# Editing a minibinder against a DUF7718 domain-containing protein from Halorubraceae

Target sequence: MSGESKETVDDIPLDWYEGDRYFLNIAKEPNNPNSWCVSVVRVASEESESNTNVVRMDTDHGTPHMDELWLLPKNRDKPEFPGMTVDEAEARLLRNWRKYAYLYASEREEKDVEEPE

Starting binder sequence: DRLSPERRERYLEAYRRFIASDRRRVAALPISEEARARFASLLDQIEALAEQGTRSALRQAKRLIKRLFALYREEGEKIAAQ

Here is the predicted structure of the unmutated complex.
Amino acid sequence: MSGESKETVDDIPLDWYEGDRYFLNIAKEPNNPNSWCVSVVRVASEESESNTNVVRMDTDHGTPHMDELWLLPKNRDKPEFPGMTVDEAEARLLRNWRKYAYLYASEREEKDVEEPE
Amino acid sequence: DRLSPERRERYLEAYRRFIASDRRRVAALPISEEARARFASLLDQIEALAEQGTRSALRQAKRLIKRLFALYREEGEKIAAQ
Repeated sequence: MSGESKETVDDIPLDWYEGDRYFLNIAKEPNNPNSWCVSVVRVASEESESNTNVVRMDTDHGTPHMDELWLLPKNRDKPEFPGMTVDEAEARLLRNWRKYAYLYASEREEKDVEEPE
Repeated sequence: DRLSPERRERYLEAYRRFIASDRRRVAALPISEEARARFASLLDQIEALAEQGTRSALRQAKRLIKRLFALYREEGEKIAAQ
């Protein structure tokens, strides 16, 4: 189980949303093609600060699932996506990242942000 | 150092959207013509690397994107100091 360390294999630039820059991060465990994590990441405004994950899909300890990071930990449902591939997770997050960025800013940080189209 | 054709197409599309958006953003910034040229040069280089589409070219593009972010930070500080 100590081999669950994932390594970044791709970072894909996304766009600006409400003054912040976003990336898609794709990480995989070496030698384990079924162990992956795809995240929408907001770049920190200060170089000394950590970036923020706004949504994550991963295979941690089992079936692919989504961590709905705009919800407080106690409220997260962790919907599952049996059989989902890393490519499918990537495509889903590339298509929907603005919605998740909106949800995170509006619900988790209580910011007054414009809903994306 | 090879991407599948589908993955290369997705990545190229994402880079093109990013580049187009940032060109528009830079055009709207109240910055000097010298700063505009620095942004344009970085964006041109990133675009060329994305069109090559190898893993090594995309790795280099990522390094240039970090420089692009530093330039936004530098220019933002100048604007705030006005």

All structures and binding outcomes here come from computed models of the complex, not from measurements.

## I65V

Where does the I65V design stand relative to the starting binder?

Behind it in predicted binding. In helix 3, the binder's I65 rests against target P13. Valine is one carbon shorter and makes no lasting contact, which suggests that this nonpolar spot needs isoleucine's reach. The starting binder remains the parent, the best design so far and the base for the next edits.

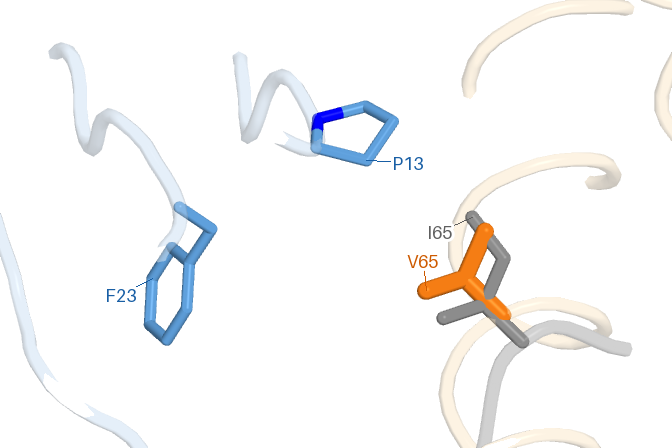
I65V near target P13 and F23, with the old side chain gray, the new one orange and target residues blue. In every panel, a dashed line is a polar contact in that particular model; only those that persist from model to model count as bonds in the text.

## Y15F and I65A

Is binding better after Y15F and I65A, or not?

It is predicted to be far worse, so both edits are dropped. The parent's Y15, in helix 1, and I65 both lie against target P13. One edit removes a hydroxyl and the other most of a side chain. No reliable bound structure emerges. Losing bulk at 65 would fit the valine result, but the two effects cannot be separated.

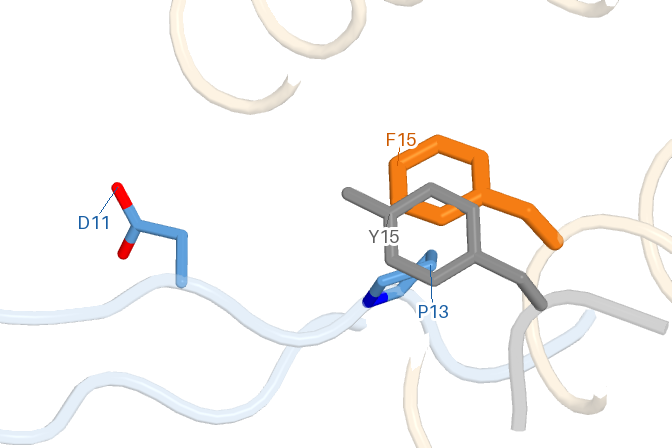
Y15F beside target D11 and P13.

## Y72E and E77R

Do Y72E and E77R make the binder hold the target better?

Yes, predicted binding goes up, and this design becomes the parent. Both positions are in helix 3. Glutamate at 72 keeps the tyrosine's contact with target W16 and adds a salt bridge to target R21. Position 77, previously disengaged, now pairs its arginine with target E46. Binder R73 also gains a hydrogen bond to the backbone of target A44, and binder D22 no longer sits close to the like-charged target D15. Better charge matching is a plausible explanation, though neither edit is tested alone.

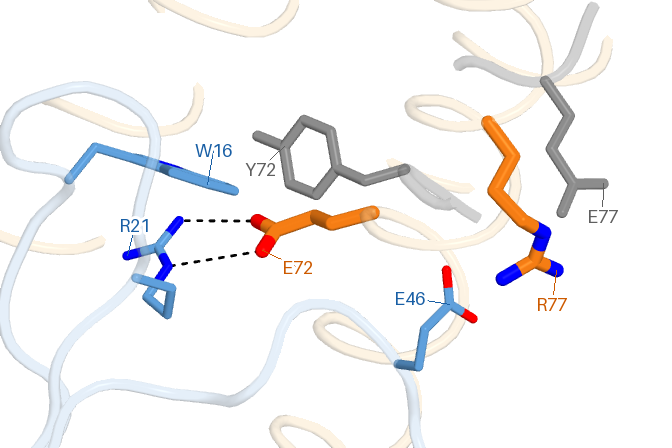
Y72E and E77R with target W16, R21 and E46.

## S4P

Is S4P a neutral edit as far as binding goes?

No, it is predicted to be detrimental, and serine stays. Position 4 lies in the binder's loop before helix 1, where neither residue engages the target, so contacts do not explain the loss. Serine can cap the start of a helix, and proline may remove that support.

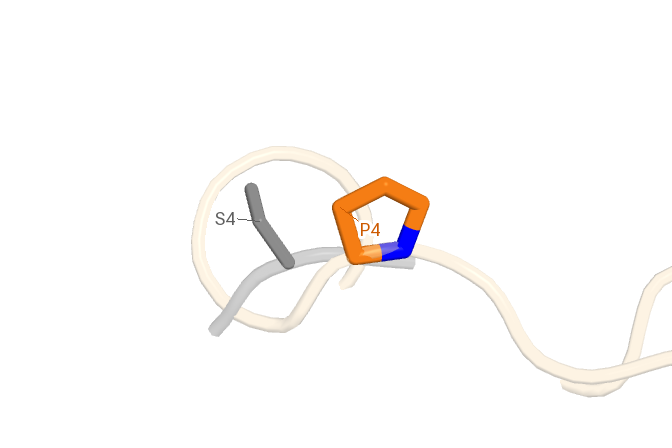
S4P, with no target residue close enough to be drawn.

## A14L, L43F, R67E and E72Y

How does a design with A14L, L43F, R67E and E72Y compare with the parent?

It falls far behind in predicted binding and is discarded. In helix 1, leucine at 14 turns alanine's faint contacts into packing with target I12 and L94. Binder positions 43, in helix 2, and 67, in helix 3, make no lasting target contact before or after. Tyrosine at 72 still meets target W16 but gives up the salt bridge to target R21. Binder R10 also loses its bridge to target D87, while binder D22 and R55 approach like charges on the target. Poorer electrostatics may be responsible, but no single edit can be blamed.

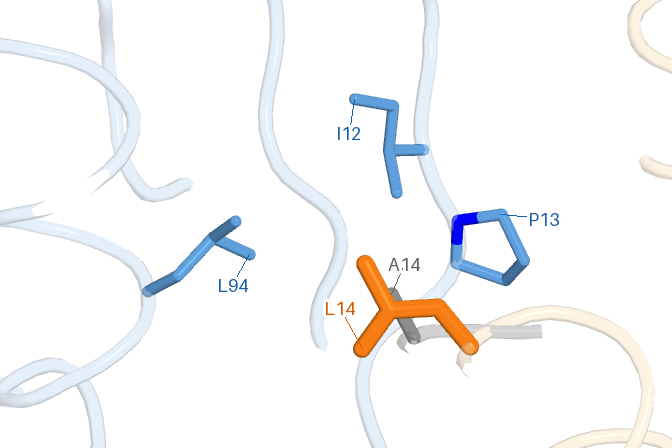
A14L among target I12, P13 and L94.

## Y15H and D22T

Does binding improve after Y15H and D22T?

It does in the prediction, and both helix 1 edits are carried forward. Histidine at 15 retains the contact with target P13 and adds target I12. Threonine at 22 replaces aspartate's salt bridge to target R21 with a hydrogen bond and gives up the bond to target W16. Elsewhere, binder Y11 settles against target E90 and binder R73 bonds to the backbone of target S45. The compact ring may fit better, and a neutral residue may suit the neighborhood of acidic target D15, but their shares are unknown.

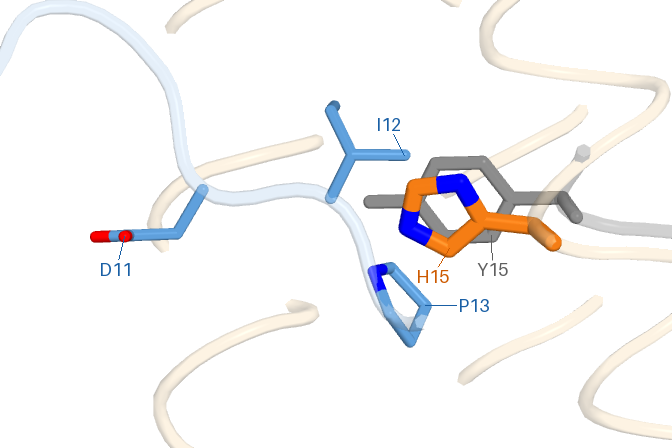
Y15H with target D11, I12 and P13.

## R10N, H15N, T22D and R55K

Do R10N, H15N, T22D and R55K strengthen binding?

No, it is expected to be much weaker, and the parent stands. In the parent, helix 1's R10 bridges to target D87 and E90 and leans on L94, H15 covers target I12 and P13, and T22 bonds to target R21. R55, in helix 3, pairs with target D10. The edits remove a positive charge and a ring, restore an acid and shorten a basic side chain. The resulting complex is too uncertain to show which matters.

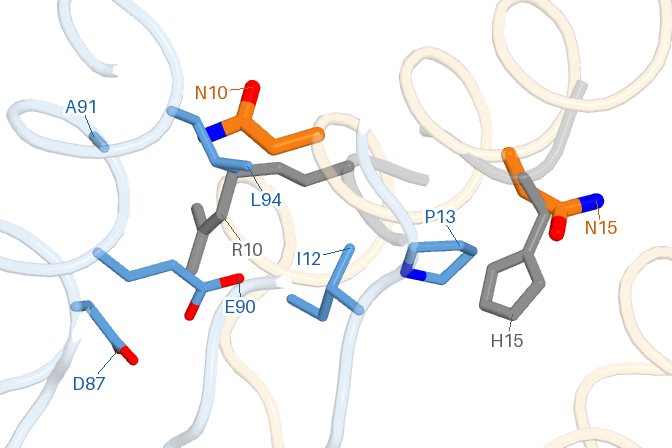
R10N and H15N with target I12, P13, D87, E90, A91 and L94.

## A14L

Is A14L neutral when made alone?

No, it is predicted to be beneficial, giving a new parent. The binder's alanine only grazes target I12 and P13, whereas leucine nestles against target I12 and L94. Binder K62, I65 and F69 also come into contact with target F23. Filling a hydrophobic gap apparently outweighs the loss of binder R10's bridge to target D87 and binder Y11's contacts with target E90. The earlier design containing A14L therefore probably suffered from its other edits.

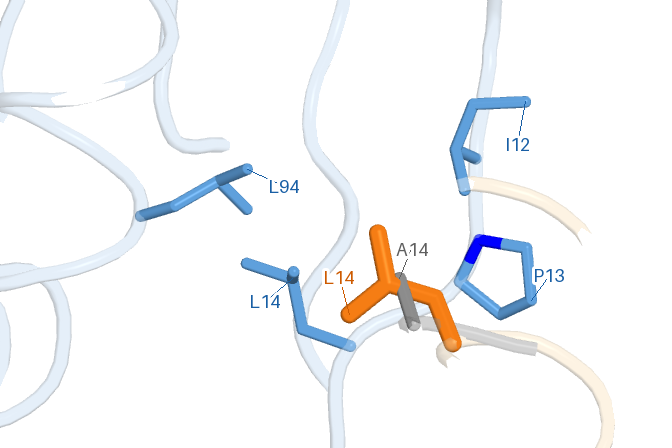
A14L with target I12, P13, L14 and L94.

## R7K and H15T

Where do R7K and H15T leave the binder relative to the parent?

Far behind in modelled binding, so neither is kept. In helix 1, R7 forms salt bridges with target D87 and E90, but lysine only brushes D87 despite carrying the same charge. Threonine at 15 loses histidine's hold on target I12 and P13. Binder Y11 also lets go of target D10, and binder R10 of target L94, although binder K62 gains contacts with target V9 and D10. Arginine's broad charged tip and histidine's ring could both matter.

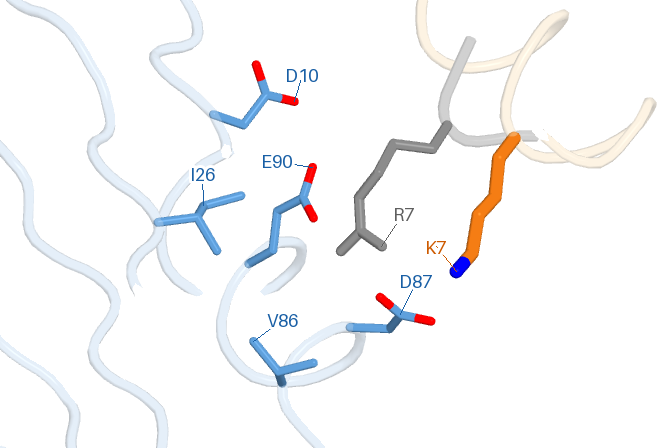
R7K with target D10, I26, V86, D87 and E90.

## R7P

Is binding better after R7P?

No, the prediction is far worse, and arginine stays. Proline loses the salt bridges to target D87 and E90, and the binder shifts on the target. Binder R10 leaves target L94, while binder Y11 loses its hydrogen bond to target D10 and its contact with I12. Together with the lysine design, this suggests that R7 anchors helix 1, though proline may also disturb the helix itself.

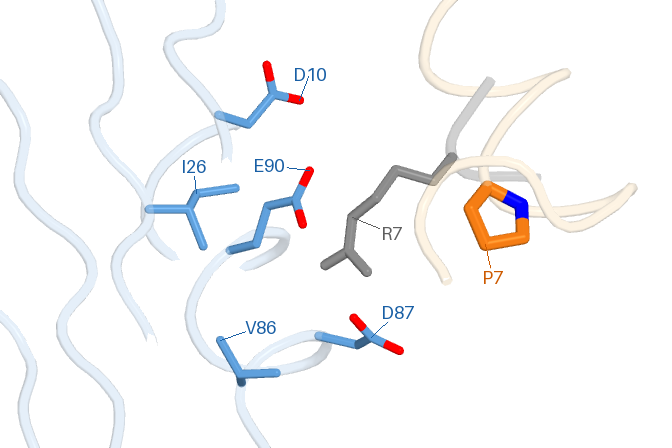
R7P with target D10, I26, V86, D87 and E90.

## Y11Q, L14I, F18K and E72K

Do Y11Q, L14I, F18K and E72K help the binder grip the target?

No, predicted binding drops sharply, with no dependable docked arrangement, and all are rejected. Along the parent's helix 1, Y11 engages target D10 and I12, L14 meets target I12 and L94, and F18 lies on target P13 and R21. The edits remove both rings and reshape the leucine. They also put lysines where F18 and E72 face target R21, which could cause repulsion. Any of these could contribute.

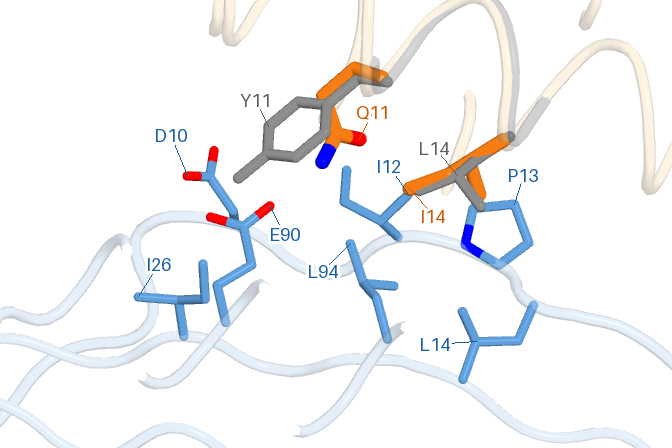
Y11Q and L14I, laid onto the parent's pose, with target D10, I12, P13, L14, I26, E90 and L94.

## R8A, R17G, R25H and L43F

Are R8A, R17G, R25H and L43F neutral as a group?

No, they are computed to be beneficial and pass into the next parent. Three remove arginines from helix 1. Binder R17 sits near the like-charged target R98, while its glycine replacement just skims target D15. Histidine at 25 preserves the contact with target W16, and binder positions 8 and 43 remain unengaged. Binder Y11 regains a hydrogen bond to target E90, but binder L14 loses target L94 and binder R73 loses its bonds to the target backbone. Relief of repulsion is one possible reason for the gain, though no edit is isolated.

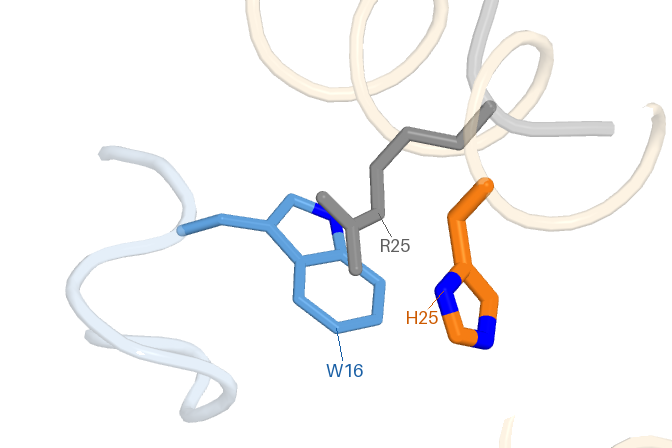
R25H against target W16.

## T22V and R73K

Where does the design with T22V and R73K stand?

Far below the parent in predicted binding, and it is set aside. In this parent, T22 hydrogen-bonds to target W16. Valine is similar in shape but lacks the hydroxyl, and it makes only a glancing contact with target R21. In helix 3, lysine at 73 trades arginine's contact with target E47 for a salt bridge to E46. Binder F18 also comes off target R21. The new bridge does not appear to offset these losses.

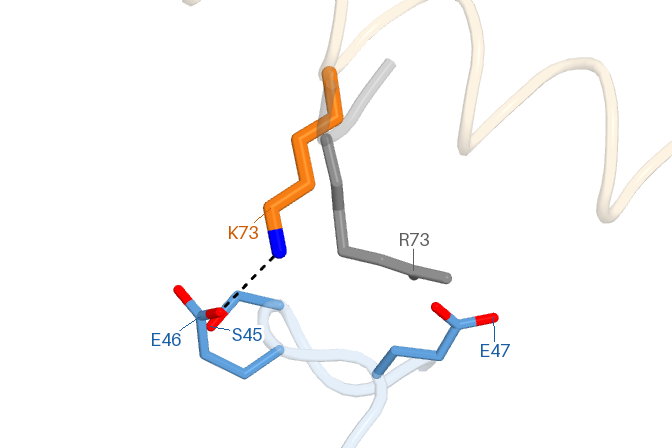
R73K with target S45, E46 and E47.

## T54D and E72Q

Is binding any better after T54D and E72Q?

It is predicted to be about the same, so the parent is retained. Position 54, in a binder loop, makes no lasting target contact either way. Glutamine at 72 swaps the salt bridge to target R21 for a hydrogen bond and rests on target W16, as binder F18 now does too. This suggests that a polar partner for R21 can suffice without a negative charge.

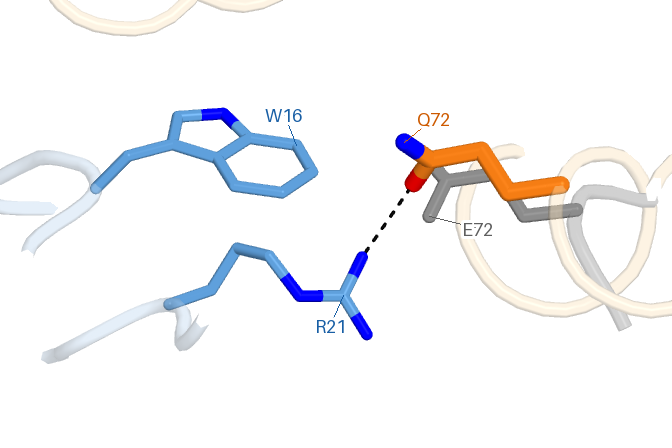
E72Q with target W16 and R21.

## S21Y

Does S21Y make the binder bind better?

No, it is predicted to bind much worse, and serine stays. In helix 1, S21 hydrogen-bonds to target D15. Tyrosine abandons that bond and lies against target W16, while binder T22 loses its bond to W16 and binder K62 its contact with target F23. The large ring probably crowds a site suited to small polar groups.

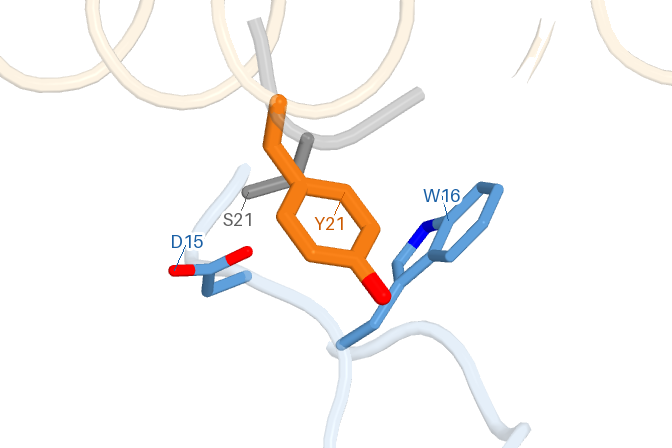
S21Y with target D15 and W16.

## R10K and L14I

Are R10K and L14I neutral for binding?

No, they are predicted to be strongly detrimental, and both are dropped. In the parent's helix 1, R10 pairs with target E90 and L14 sits against target I12. Lysine keeps the charge but shortens the reach, and isoleucine moves the branch toward the backbone. No trustworthy complex is obtained. Exact shape may matter here, although either edit could be responsible.

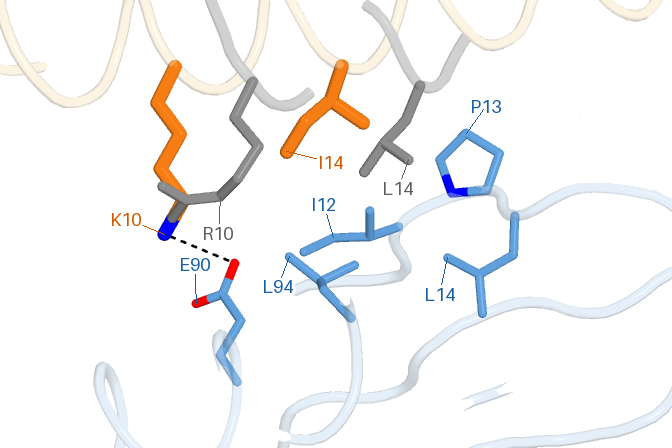
L14I and R10K with target I12, P13, L14, E90 and L94.

## What the target wants from a binder

The best design overall carries R8A, A14L, Y15H, R17G, D22T, R25H, L43F, Y72E and E77R. Its modelled interface is confident, and its predicted binding is far better than the starting binder's.

Final binder sequence: DRLSPERAERYLELHRGFIASTRRHVAALPISEEARARFASLFDQIEALAEQGTRSALRQAKRLIKRLFALEREEGRKIAAQ

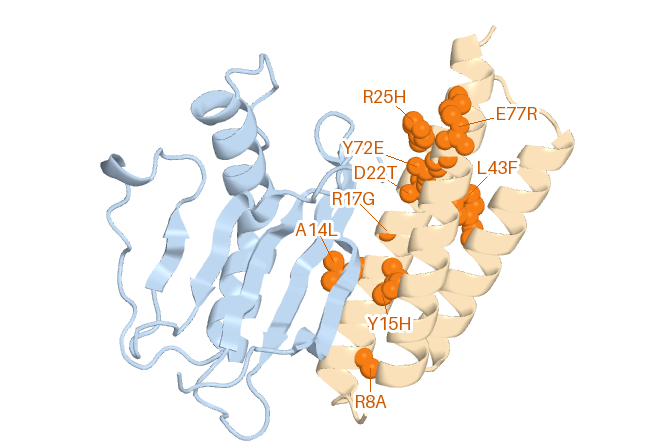
The final complex, with the target pale blue, the binder pale orange and side chains that differ from the start as orange spheres.

The predictions favor close packing by helices 1 and 3 over target I12, P13 and F23. Binder Y11, H15, F18 and F69 supply rings, while L14 and I65 supply aliphatic bulk, each preferred to a smaller residue in a single-edit comparison.

Around this patch, they favor basic side chains facing the target's acids: binder R7 at D87 and E90, R10 at E90, R55 at D10 and K62 at D11. Target D15 and W16 suit the small hydroxyl-bearing binder residues S21 and T22, and target R21 accepts glutamate or, apparently, glutamine at binder position 72.

The predictions argue against proline at binder position 4 or 7, a shorter side chain at 65 and a bulky ring at 21. Swapping the binder's interface arginines for lysine also looks risky, although those swaps are only seen alongside other edits.